Student: The target is a GNAT family N-acetyltransferase from Thermoprotei: MTEVVRRGSVYYVRFSDGSKAYLAFEIEGNVMKLLETYTPPRYRGKGYAKLLVERAIRDAKAQGLKVYPVCSYAVYYFIKNPSERDVLVSPLPGMSDEELEKLFKERIKEERQRKA

The starting binder is this nanobody: QVQLVESGGGLVQAGGSLRLSCAASERISSDNGMGWFRQAPGKEREFVAAIVERFGSTDYADSVKGRFTISRDNNKNTISLQMNSLKPEDTAVYYCAASPRSYAELFEDDVAHWGQGTQVTVSS

Where does it sit?

Tutor: Mostly on target strands bearing Arg7, Val10, Tyr12, Lys20, Tyr22 and Glu36, and on the loop at Gly8 and Ser9. Numbering is sequential along each chain, with no antibody scheme. The structures are modelled, and every binding effect is a prediction drawn from them, not a measurement.

Student: In the binder's CDR3 loop, Glu105 rests against target Arg7, Gly8 and Ser9, hydrogen-bonding to Ser9. Frankly, is Glu105Asp bad news for binding?

Tutor: Yes, predicted binding suffers. No reliable pose emerges, but the shorter acid may struggle to reach Ser9.

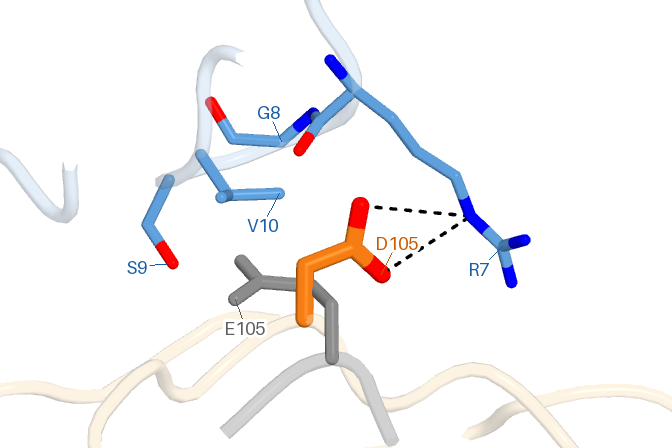
Glu105Asp near target Arg7, Gly8 and Ser9, with the old side chain gray, the new orange and target residues blue. Throughout, dashed lines are the polar contacts of just the one model drawn; the text goes by what most predictions agree on, which may be fewer bonds.

Student: Binder Tyr103 lies on target Val10 and Tyr22. Is Tyr103Arg likely to strengthen binding?

Tutor: No, it is predicted to weaken it. The binder's placement is uncertain, perhaps because aromatic packing is lost without compensation.

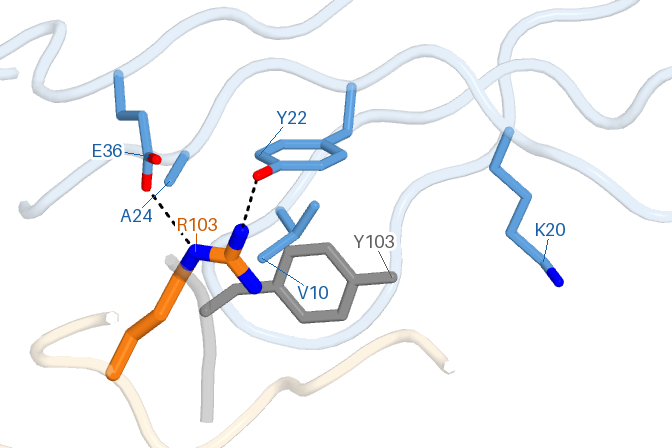
Tyr103Arg near target Val10 and Tyr22.

Student: Binder Phe107 touches target Arg7, Tyr12 and Lys20. Were the binder to carry both Tyr103Pro and Phe107Trp, how would it fare?

Tutor: Likely worse than the baseline, still the starting design. It finds no dependable fit. Proline may distort the loop, though this trial isolates neither substitution.

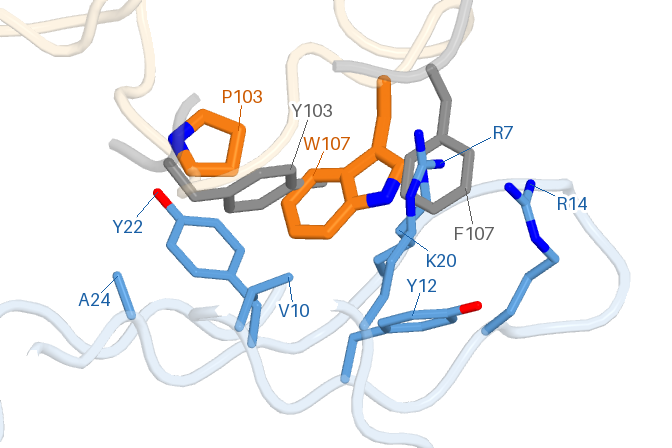
Tyr103Pro and Phe107Trp overlaid on the baseline pose, near target Tyr12 and Tyr22.

Student: Binder Arg54 pairs with target Glu36 and touches the like-charged Arg114. How would binding shift with Arg54Lys plus Tyr103Asp?

Tutor: It is expected to weaken, with no clear pose. Lysine may pair less well, or aspartate may suit target Val10 and Tyr22 poorly.

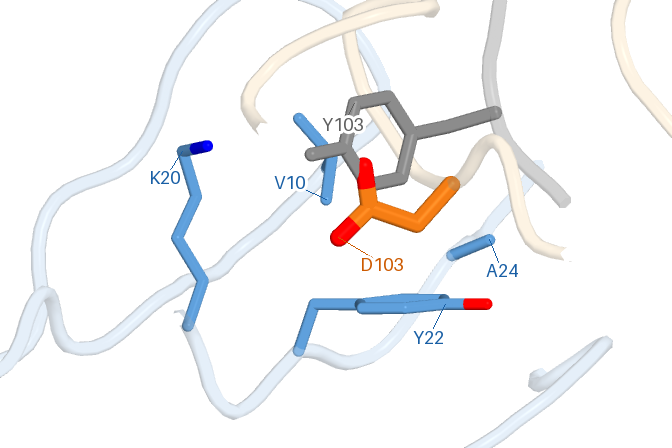
Tyr103Asp overlaid on the baseline pose, near target Val10 and Tyr22.

Student: Tyr103 still meets target Val10 and Tyr22, and Glu105 the Ser9 loop. How would you characterise the impact of Tyr103Arg with Glu105Val on the bound state?

Tutor: It is predicted to be greatly stabilised, and this becomes the baseline. The pose shifts: Val105 nestles against target Val10, Tyr22 and Ala24, while Arg103 lies on Tyr22. Binder Phe47 and Asp59 engage target Arg7, and Asp59 also bonds to the Ser9 backbone. Some contacts go, including binder Asp31's salt bridge to target Arg114. Since Tyr103Arg alone hurts, valine makes the difference here, probably by covering a hydrophobic patch. Valine alone is untested.

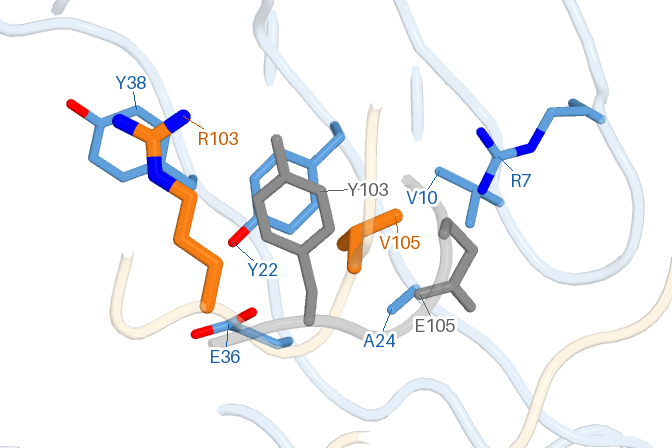
Tyr103Arg and Glu105Val near target Val10, Tyr22 and Ala24, with the old binder overlaid on the new pose.

Student: With Arg103 now on target Tyr22, is Arg103Met bad news?

Tutor: Yes, predicted binding suffers badly, and the pose is unresolved. A long side chain seems insufficient, so arginine's charge or flat guanidinium group may matter.

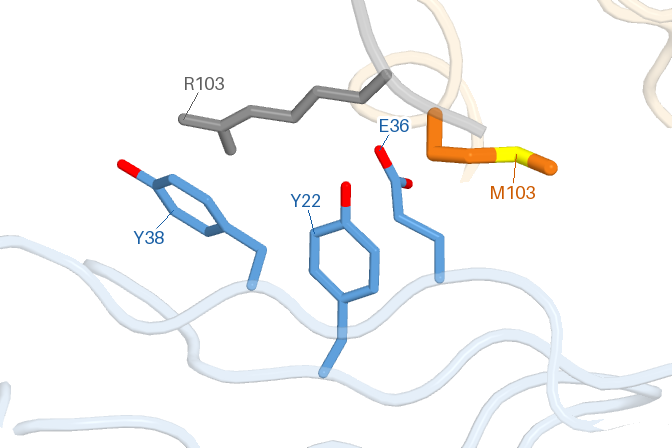
Arg103Met overlaid on the baseline pose, near target Tyr22, Glu36 and Tyr38.

Student: Binder Asp59 holds target Arg7 and Ser9. Is Asp59Ile, together with the reversal Arg103Tyr, likely to strengthen binding?

Tutor: No, the prediction is much weaker binding, without a trustworthy pose. Isoleucine cannot make aspartate's polar contacts, and tyrosine may not suit the shifted arrangement. Either could be responsible.

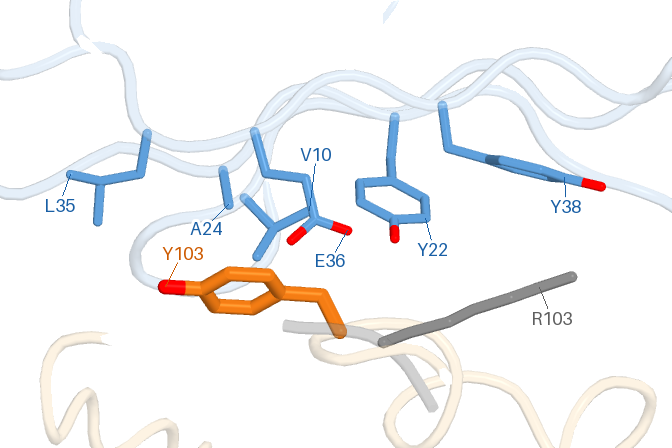
Arg103Tyr near target Tyr22, Glu36 and Tyr38.

Student: Binder Leu106 makes a backbone hydrogen bond to target Arg7, and Phe107 now sits among target Val10, Tyr12, Lys20 and Tyr22. How would a binder with Leu106Asp and Phe107Tyr fare?

Tutor: Likely far worse than the baseline. No convincing fit appears. Added polarity at either position may unsettle this largely hydrophobic stretch.

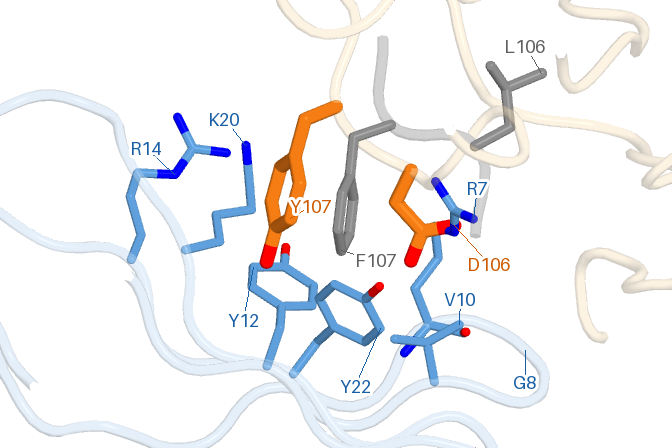
Leu106Asp and Phe107Tyr overlaid on the baseline pose, near target Arg7, Val10 and Tyr12.

Student: Binder Gly33 and Ser102 have no consistent target contact. How would binding shift with Gly33Ser and Ser102Arg?

Tutor: It is expected to strengthen, and both join the baseline. Ser33 still lacks a steady partner, and Arg102 only grazes target Arg114. Elsewhere, binder Arg54 gains a salt bridge to target Glu36, and Phe55 regains contact with target Leu35. The benefit may be indirect, as the new residues' own contacts don't explain it.

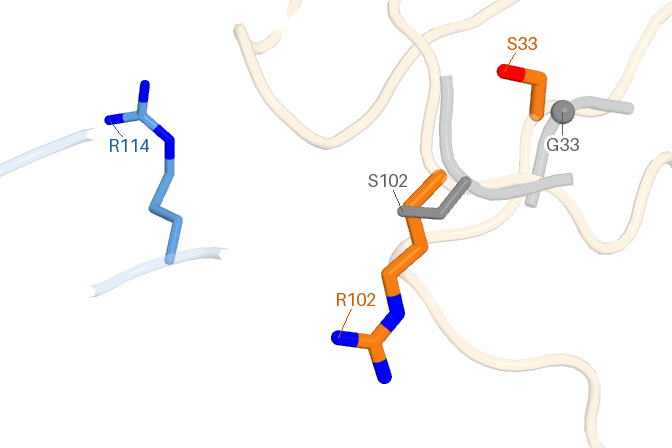
Gly33Ser and Ser102Arg, shown with target Arg114.

Student: In CDR2, Ser57 just brushes target Glu26 and Leu35. What does Ser57Arg do to the bound state?

Tutor: The modelled complex is stabilised, so the substitution is kept. Arg57 hydrogen-bonds to the backbones of target Ser9 and Phe25, and to the Ser9 side chain. These bonds, made with arginine's longer reach, probably outweigh the loss of binder Asp109's salt bridge to target Arg14.

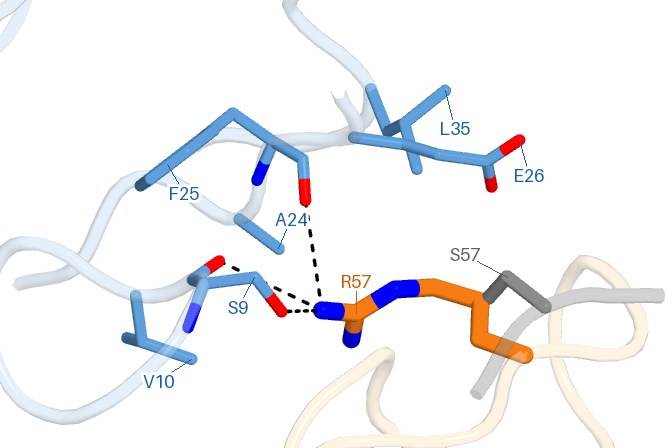
Ser57Arg near target Ser9, Phe25, Glu26 and Leu35.

Student: Binder Phe55 leans on target Leu35 and Glu36. Is Phe55Tyr bad news?

Tutor: No, the prediction is neutral, and the baseline keeps phenylalanine. Tyr55 hydrogen-bonds to target Glu36, while binder Arg54 meets target Arg114. The gains seem to offset the lost packing.

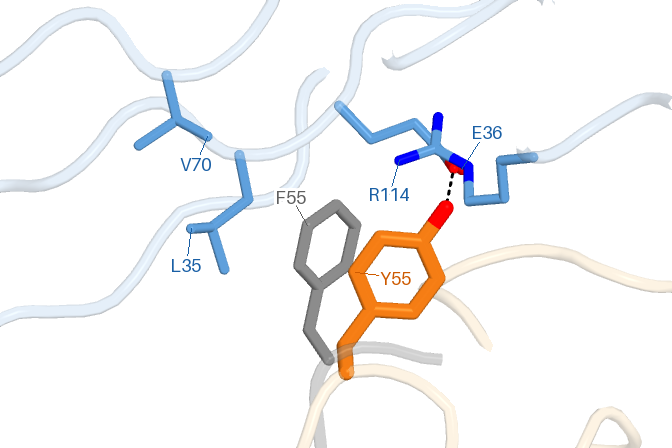
Phe55Tyr near target Leu35, Glu36 and Arg114.

Student: Binder Asp59 now hydrogen-bonds to target Ser9's backbone and side chain, and Arg102 skims target Lys115. Are Asp59Arg and Arg102Asn together likely to strengthen binding?

Tutor: No, predicted binding falls sharply, leaving no reliable pose. Losing those bonds and adding positive charge near target Arg7 is a plausible cause, but the two substitutions aren't separated.

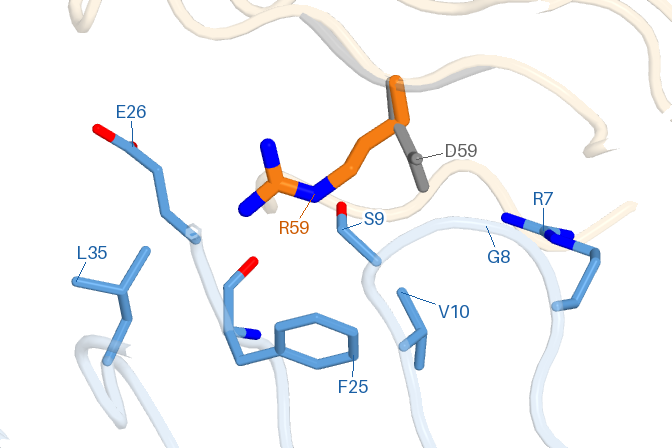
Asp59Arg overlaid on the baseline pose, near target Arg7 and Ser9.

Student: Phe55 covers target Leu35 and Glu36, and Val105 covers target Val10 and Tyr22. Were the binder to carry Phe55Asn and Val105Leu, how would it fare?

Tutor: Likely far worse than the baseline, with its placement in doubt. Asparagine may give up the ring's packing, or the larger leucine may crowd the patch.

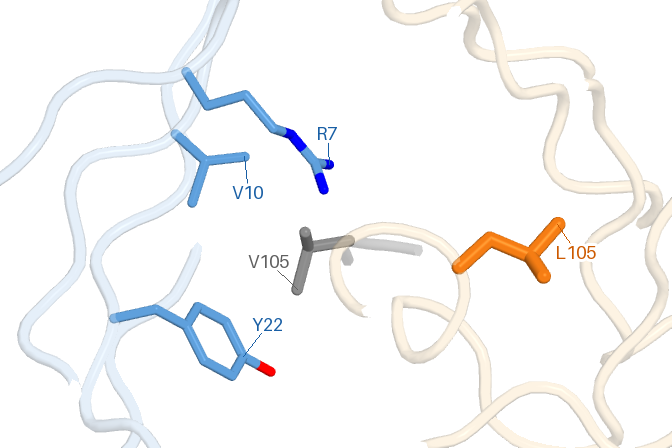
Val105Leu overlaid on the baseline pose, near target Val10 and Tyr22.

Student: Phe107 remains against target Val10, Tyr12, Lys20 and Tyr22. How would binding shift with Phe107Gln?

Tutor: It is expected to weaken greatly. Gln107 keeps only Tyr22. The binder also loses Leu106's bond to target Arg7, Asp109's salt bridge to target Lys20 and Phe55's contact with target Glu36. The ring apparently anchors more than its own corner of the interface.

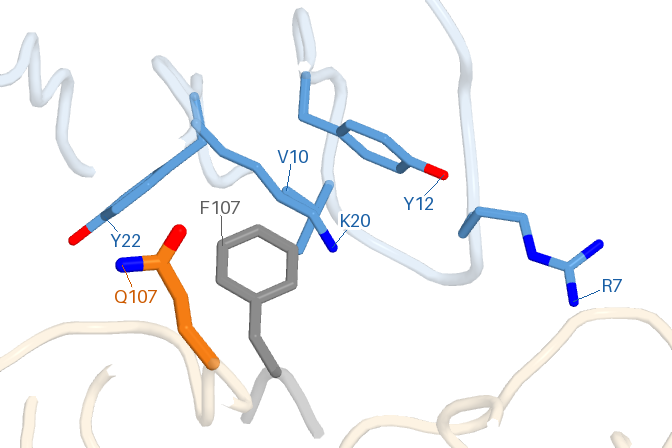
Phe107Gln near target Val10, Tyr12, Lys20 and Tyr22.

Student: Given Asp59's bonds to target Ser9, how does Asp59Gln affect the bound state?

Tutor: It is predicted to be destabilised. Gln59 makes only glancing contact with target Arg7 and Ser9, and the hydrogen bonds vanish. A short, charged acceptor seems to fit this loop better.

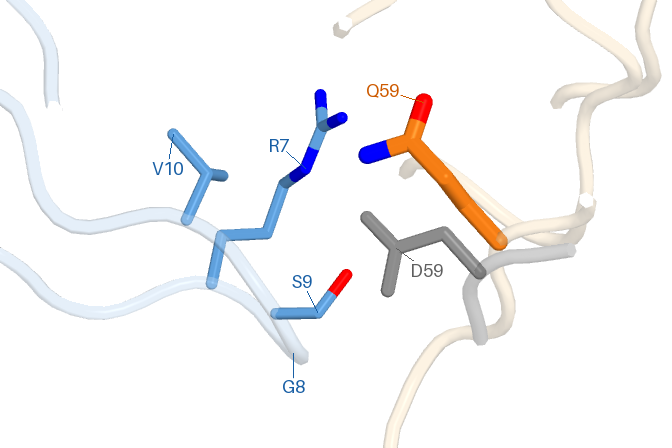
Asp59Gln near target Arg7 and Ser9.

Student: Arg103 and Phe107 both touch target Tyr22. Is Arg103Asn with Phe107Tyr bad news?

Tutor: Yes, computed binding suffers heavily, and no firm pose is found. Asparagine lacks arginine's reach and charge, and tyrosine's hydroxyl may be awkward to bury. Phe107Tyr never appears alone, so its share is unknown.

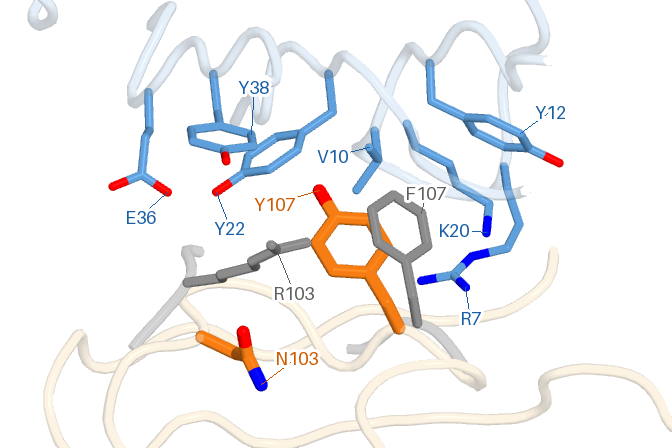
Arg103Asn and Phe107Tyr overlaid on the baseline pose, near target Tyr12, Tyr22 and Glu36.

Student: Is Phe107Trp, enlarging the ring on target Val10, Tyr12, Lys20 and Tyr22, likely to strengthen binding?

Tutor: No, it is predicted to be about neutral, so phenylalanine stays. Trp107 keeps those contacts and adds target Arg7, suggesting room for a larger aromatic but little reward.

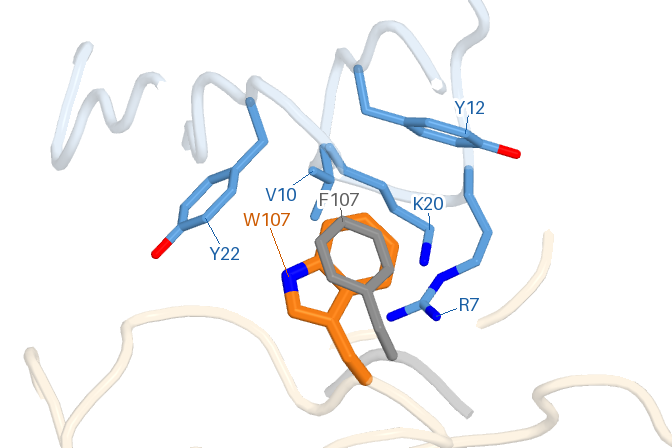
Phe107Trp near target Arg7, Val10, Tyr12, Lys20 and Tyr22.

Student: Which design comes out best overall?

Tutor: The one carrying Gly33Ser, Ser57Arg, Ser102Arg, Tyr103Arg and Glu105Val. Its interface is confidently modelled, and it is predicted to bind far better than the start: QVQLVESGGGLVQAGGSLRLSCAASERISSDNSMGWFRQAPGKEREFVAAIVERFGRTDYADSVKGRFTISRDNNKNTISLQMNSLKPEDTAVYYCAASPRRRAVLFEDDVAHWGQGTQVTVSS

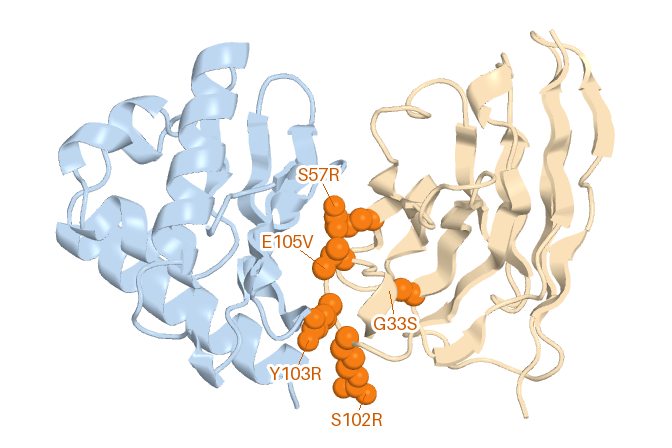
The final complex, with the target pale blue, the binder pale orange and side chains changed from the start as orange spheres.

Student: So what does this target want from a binder?

Tutor: In CDR3, the predictions favor a compact hydrophobic Val105 on target Val10 and Tyr22, with Arg103 alongside, and phenylalanine or tryptophan at 107 reaching target Tyr12 and Lys20. Around this core, the backbones of binder Ala104 and Leu106 bond to target Glu36 and Arg7, and binder Asp109 pairs with target Lys20.

In CDR2, they favor a long donor, Arg57, and a short acid, Asp59, around target Ser9. Phenylalanine or tyrosine serves at 55, while Arg54 pairs with target Glu36. Framework Phe47 and Asp62 meet target Arg7 and Arg6.

They argue against glutamine at 59 or 107 and methionine at 103. Other replacements for Asp59 or Arg103, and tyrosine at 107, also look risky, though that evidence comes only from paired substitutions.